Redesigning a minibinder for a ribosomal-protein-alanine N-acetyltransferase

The target is a ribosomal-protein-alanine N-acetyltransferase from Rhodospirillales. Its site spans helices, strands and nearby loops, and the binder meets it with two helices and a C-terminal tail, 65 residues in all.

Target sequence: MEVDKKLFNVEALVGSSTIYTQLSEMHKICFGLSPKRRWSSNVFSSLFKAPGSVGFIALDLNGEAIGFLLARITIDEGELITLCVLPSARREGVATELFTEFKLLLKTPNRIFLEVSVDNTPAQKLYQSLGFSEVGRREGYYQSNNGKSDALILMYGL

Starting binder: QIDEEAIIKAFVEFQKNMRAFVSALASGVSRDSPEGEKLFEEFMDSEEEFAKVLAENGEPFPPNQ

This is the structural model for those sequences.
């Protein structure tokens, strides 16, 4: 590695009630300022049980969780469900390493897609730096003309 | 209690339709064509169904999905 000392390690997630609680707490911290709530441990448990679900968790040198990635793999394509890095651990390459570990599960050429709110500029910039480009847009919900977000559909690998 | 089966089913359907829409765009189908519009509607409908199933279980649809 060009930088000899990483401040964290990335591991594959193994589902457990303890892990789902940790994911829920990190998700709350990442999105807790929004009135649009974040998922409970039960939702993470349900999504992780979906066929093809995979996850990765980033742990600091003390073994504390500082980020995670949840995705699904269908044949040679992936969907990134969510990616969360705690504010205290940002700008340390955590998201890049989580994404790198996920990419290693896919054969080449690989395609990964995701949906991100147009209002989430930091996430958009992160995904663009990881090599994602916009391939479409989802307009907001029906009668949404007062601030419900459109979403960008981004794709890696074409 | 949470209805895991309903959540998983709606999630899988949403992802299937999102994948179909994205794949069509990547293969050159125009977003504005009849096929593009149909695939978009199926994607939207299944995403809204997933959001509805989450809401019925006391869960929001996260902003960055």

All structures here are predicted, and each outcome comes from comparing computed interfaces, with nothing measured. Every step makes substitutions in the binder that is the current lead, initially the starting design.

The first step, F14Y+M18F+A26P+L54V, likely gives a much poorer binder. No reliable complex emerges, so new contacts cannot be read. M18 had rested against target F113, L114 and E115. Proline at position 26 could disrupt the first helix, but its effect is not isolated.

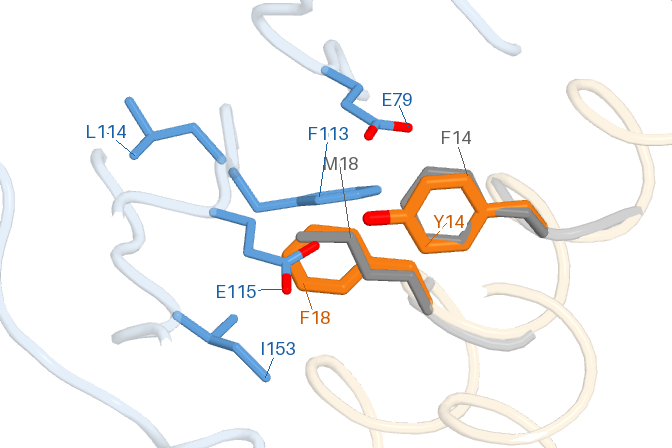
M18F and F14Y overlaid on the earlier pose near target E79, F113 and E115, with old side chains gray, new ones orange and target residues blue. These views use one predicted model apiece and draw its polar contacts as dashes; the text follows the consensus of the predictions, so the two can differ.

Carrying Q15H+M18F, the binder is predicted to attach far more firmly, and this becomes the current lead. H15 keeps glutamine's hydrogen bond to target E79 but gives up the one to R72. F18 reaches across target E79, F113, E115 and I153, and its broad ring plausibly fills this partly hydrophobic strand surface better than methionine. In the tail, N64 gains a hydrogen bond to the backbone of target S149. The two substitutions share the credit.

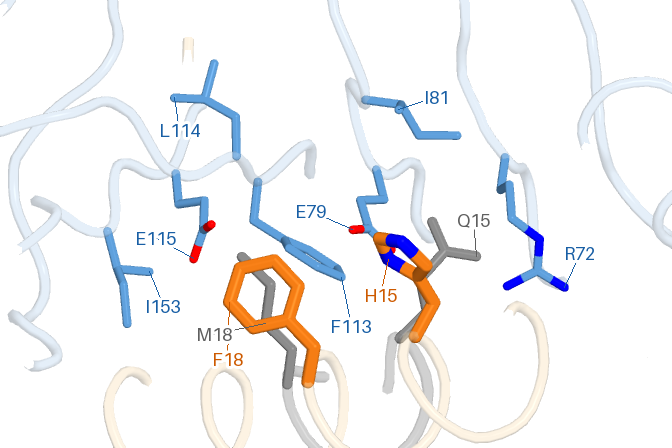
Q15H and M18F beside target R72, E79, F113 and I153.

V12A+R19F+F43L+E48D likely makes the binder much looser, and is discarded. F19 spreads over target T74, E77, G78, E79 and F113, but the smaller L43 only grazes target R138. Binder F18 and F21 both leave target I153, and E47 loses its salt bridge to target K148. These losses may outweigh the new contacts.

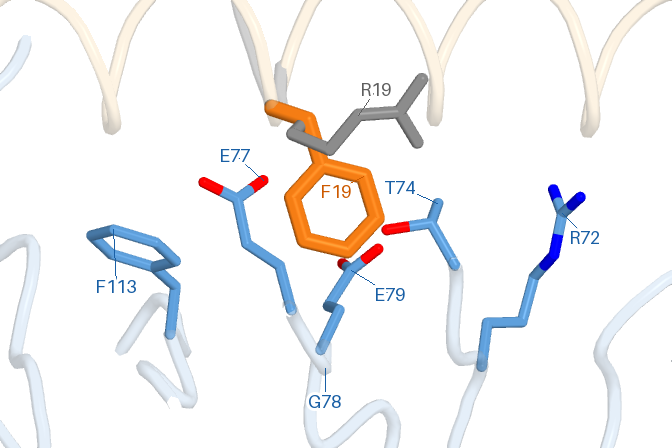
R19F among target T74, E77, E79 and F113.

Judged against the current lead, the E4Q+I8K+P62F+Q65R variant's predicted hold is far looser, and its position is uncertain. Q4 cannot form the salt bridge that E4 made with target K49, while K8 puts a positive charge where isoleucine touched target S46 and A50. Either could hurt, as could the larger tail residues.

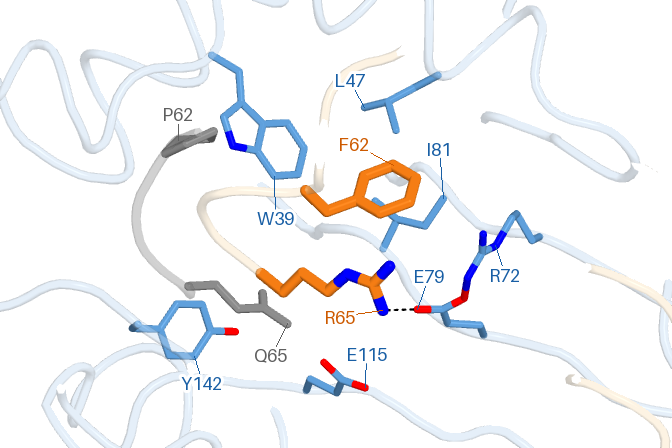
Q65R and P62F with target W39, E79, E115 and Y142.

Should the binder carry L25F+P60L+P62D+Q65E, its affinity is expected to fall sharply. The model finds no dependable placement. P60 had lain against target K36 and R37, and P62 against H27 and W39. Replacing both prolines may cost the tail stiffness as well as packing.

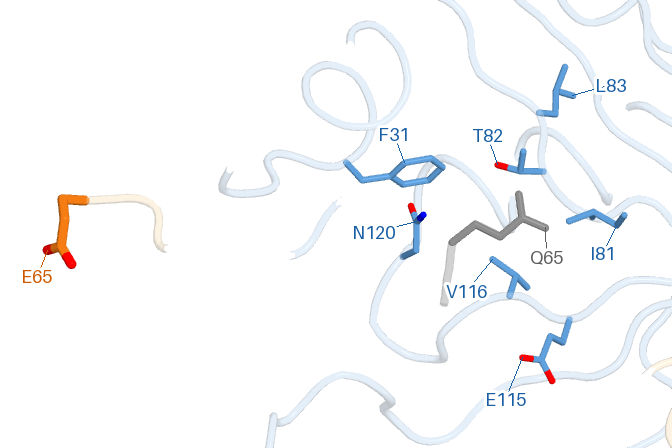
Q65E overlaid on the earlier pose near target F31, T82 and E115.

When you put I2N+F18H+A51W+F61H into the binder, predicted affinity falls steeply, with no trustworthy complex to inspect. Three hydrophobic residues turn more polar, including F18 beside target F113 and I153, and a bulky tryptophan enters the second helix. The cause cannot be singled out.

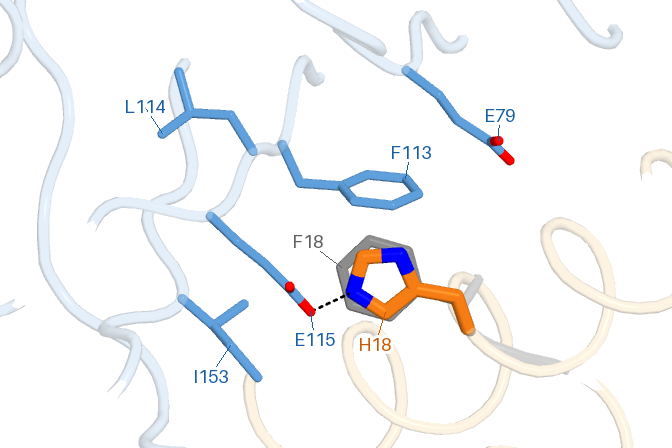
F18H near target E79, F113 and I153.

The next step, V12E+F14R+V22A+F43W, likely gives a better binder and becomes the current lead. F14 had no consistent partner, whereas R14 forms a salt bridge with target E79. W43 extends phenylalanine's contact with target R138 to E115 and I153. The smaller A22 keeps target F113 but releases I153, and E12 settles against target P51. Binder R19 also pairs with target E77, although salt bridges to target E139 and R138 disappear. Better charge matching and the larger ring are plausible contributors.

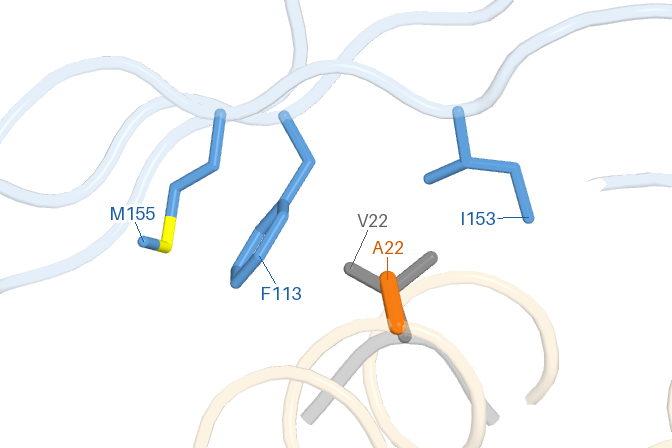
V22A beside target F113, I153 and M155.

Carrying E4R+E12G+R19L+P63I, the binder is expected to attach far less firmly, and is set aside. Its placement is unresolved. R4 would bring a like charge to target K49, L19 cannot pair with target E77, and glycine tends to weaken a helix.

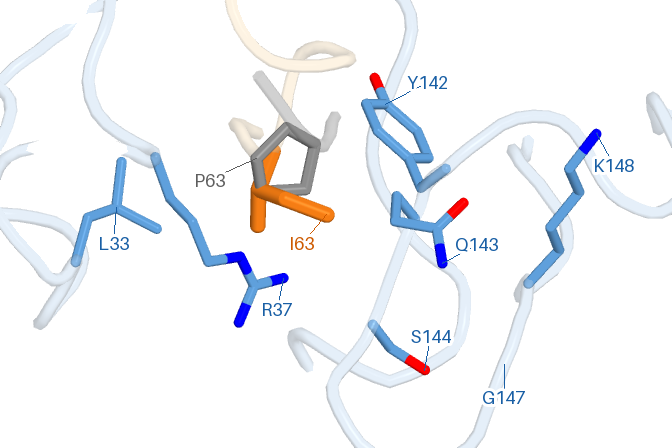
P63I near target L33, R37 and K148.

I8L+R19Q+E47Q+P63A likely makes the binder much looser, again without a credible complex. The glutamines remove the charges behind the salt bridges from R19 to target E77 and from E47 to target K148. Any relief of the repulsion between E47 and target E115 appears insufficient to rescue the set.

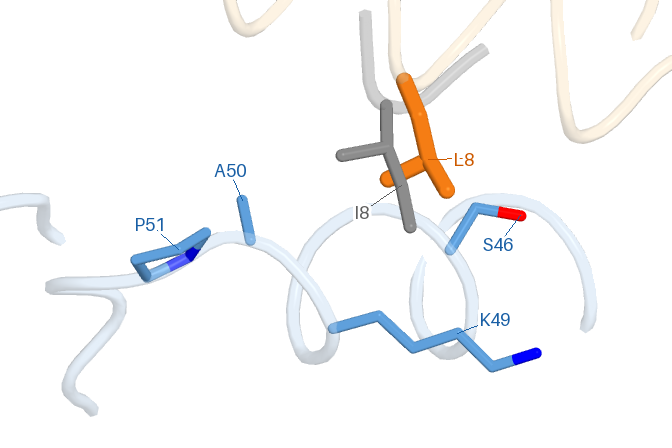
I8L beside target S46, K49 and A50.

Judged against the current lead, the F21Y+E48N variant's modelled hold is about the same, so the lead stays. Y21 touches target I153 just as phenylalanine did. Position 48 merely brushes the target before and after, which may explain its tolerance here.

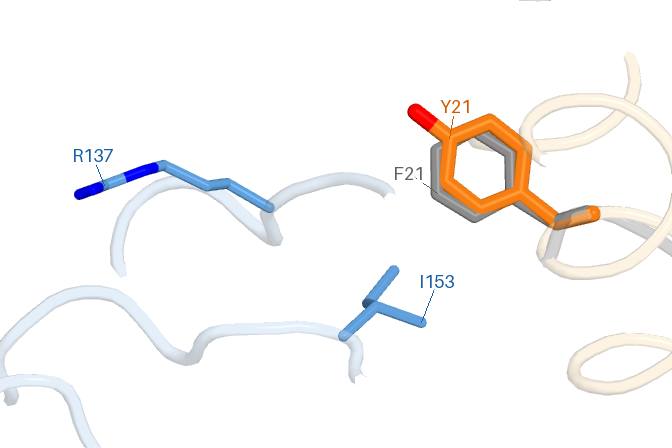
F21Y beside target R137 and I153.

Should the binder carry I2V+S27G+E48L+N64K, its predicted affinity drops greatly. V2 retains target N42, and positions 27 and 48 had little contact to lose. N64, however, made hydrogen bonds to target R138, K148 and the S149 backbone, while K64 only leans on S149. Losing these bonds and adding positive charge beside basic residues is a likely explanation, though binder F21 and F61 also lose their partners.

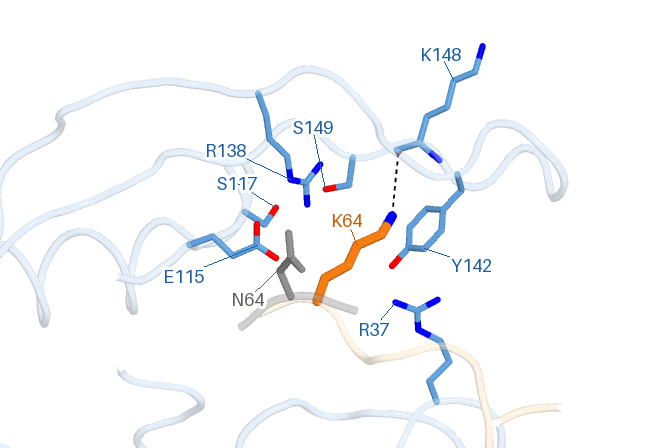
N64K among target S117, R138, K148 and S149.

When you put E4L+I8L+F21M+S23Q into the binder, computed affinity falls markedly. The binder shifts, and L4 lacks the salt bridge to target K49. L8 keeps only target A50, M21 leaves target I153, and Q23 loses serine's hydrogen bonds to target E77 and R111. The damage seems spread along the first helix.

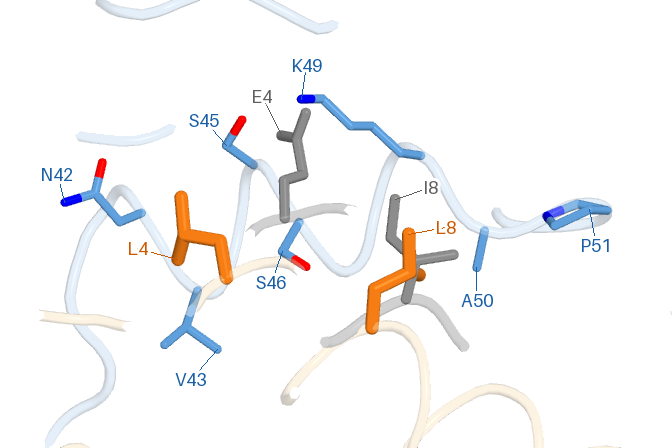
E4L and I8L near target S46, K49 and A50.

With F11Y+F61Y, the binder is likely on par with the current lead, which is retained. Y11 preserves contact with target L47, A50 and I81 and adds R72. Y61 keeps target K148 and adds N146. Both sites seem to accommodate a hydroxyl without benefiting from it.

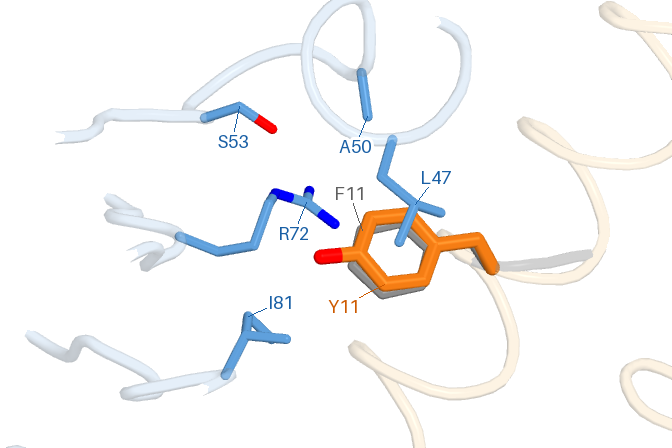
F11Y among target L47, A50, R72 and I81.

Carrying F61M+Q65E, the binder is predicted to attach with about equal firmness, and the lead is unchanged. M61 still lies against target K148. Q65 had hydrogen-bonded to target E115, S117 and Y127; E65 instead bonds to H27, T82 and N120, while staying against F31. The terminus apparently has alternative partners, suggesting that Q65E alone did not cause the earlier loss with L25F+P60L+P62D.

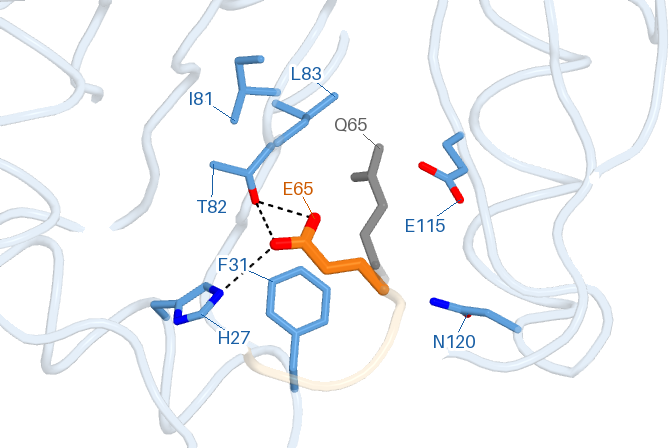
Q65E near target H27, F31, T82 and N120.

E12V+R19N likely makes the binder far looser. Neither new residue holds a lasting contact, so target P51 and the salt bridge to E77 are released. The binder shifts and its tail loses contacts too. Earlier leads carried V12, which makes R19N the stronger suspect, although it is not tested alone.

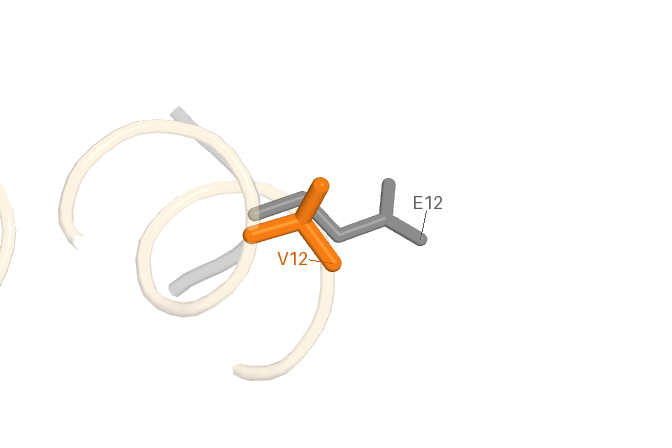
E12V with the old binder overlaid on the new pose, and no target residue near enough to draw.

Judged against the current lead, the E4Q+F18L+F61E+Q65V variant's predicted hold is much looser, with no convincing arrangement on the target. Position 4 again loses its charge, leucine offers less surface than F18 spread over the target's strands, and valine has no side-chain hydrogen bonds to offer at the terminus.

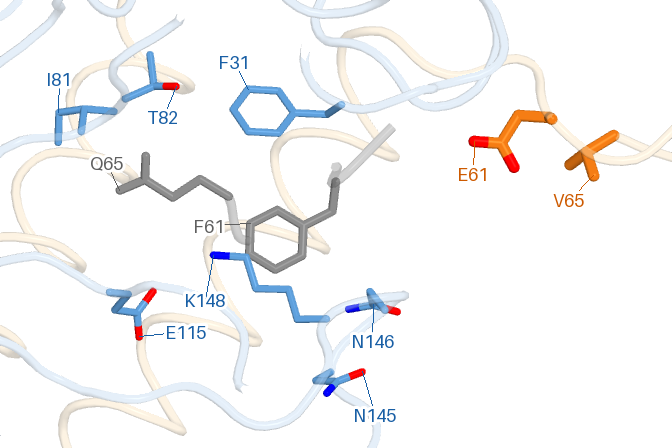
Q65V and F61E overlaid on the earlier pose near target F31, E115 and K148.

Should the binder carry H15Y+F18M, its affinity is expected to fall greatly. Y15 trades the hydrogen bond with target E79 for bonds to T74 and the E77 backbone. M18 keeps target E79 and F113 but loses L114, E115 and I153, and the binder shifts. The new hydrogen bonds apparently cannot compensate for what is lost, consistent with the earlier gain from H15 and F18 together.

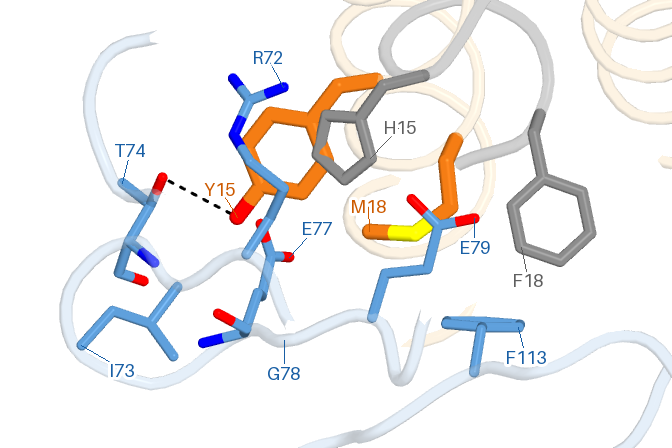
H15Y and F18M beside target T74, E77, E79 and F113.

When you put H15Y+A26W+L54V+P63T into the binder, predicted affinity falls heavily, and the complex cannot be placed with assurance. A26 sat against target F113 and M155, where tryptophan may be too large. The other substitutions alter residues touching target E79, V43 and L33, so the blame remains shared.

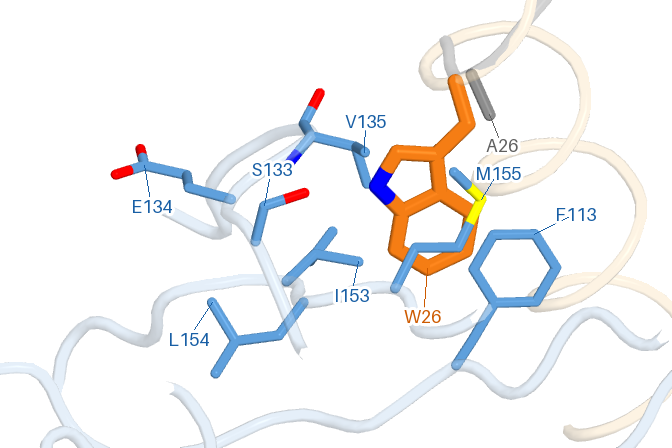
A26W overlaid on the earlier pose near target F113, V135 and M155.

The best design overall carries Q15H+M18F and V12E+F14R+V22A+F43W. It is predicted to bind far better than the starting design, with a confidently modelled interface.

Final binder: QIDEEAIIKAFEERHKNFRAFASALASGVSRDSPEGEKLFEEWMDSEEEFAKVLAENGEPFPPNQ

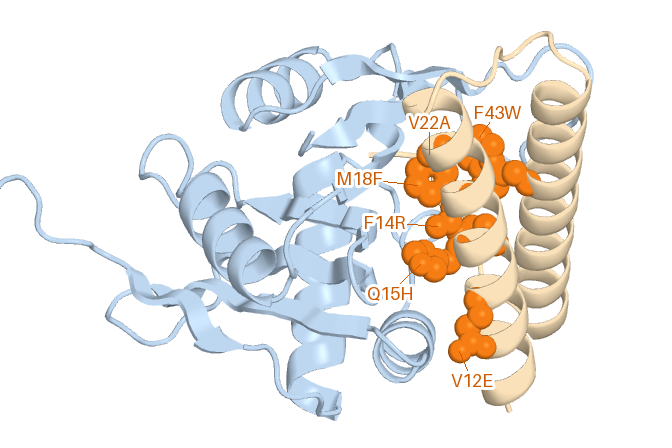
The final complex, with the target pale blue, the binder pale orange and side chains differing from the start as orange spheres.

For this target, the predictions favor aromatic binder residues against the strands: F18 across F113, L114 and I153, W43 beside E115, R138 and I153, and phenylalanine or tyrosine at 21. Position 11 likewise takes either ring against target L47, A50 and I81. Small residues at binder positions 22, 23 and 26 fit beside target F113.

Around this core, the favored design matches charges, pairing binder R14 and R19 with target E79 and E77, and binder E4 and E47 with target K49 and K148. H15 adds a hydrogen bond to target E79. In the tail, the predictions favor keeping the prolines and the hydrogen bonds of N64, while positions 61 and 65 allow some variety.

The predictions disfavor sets of substitutions that remove those charges, shrink the aromatic core, put lysine at 64, or place proline or a bulky ring at 26. Because the substitutions came in groups, each individual preference remains an inference.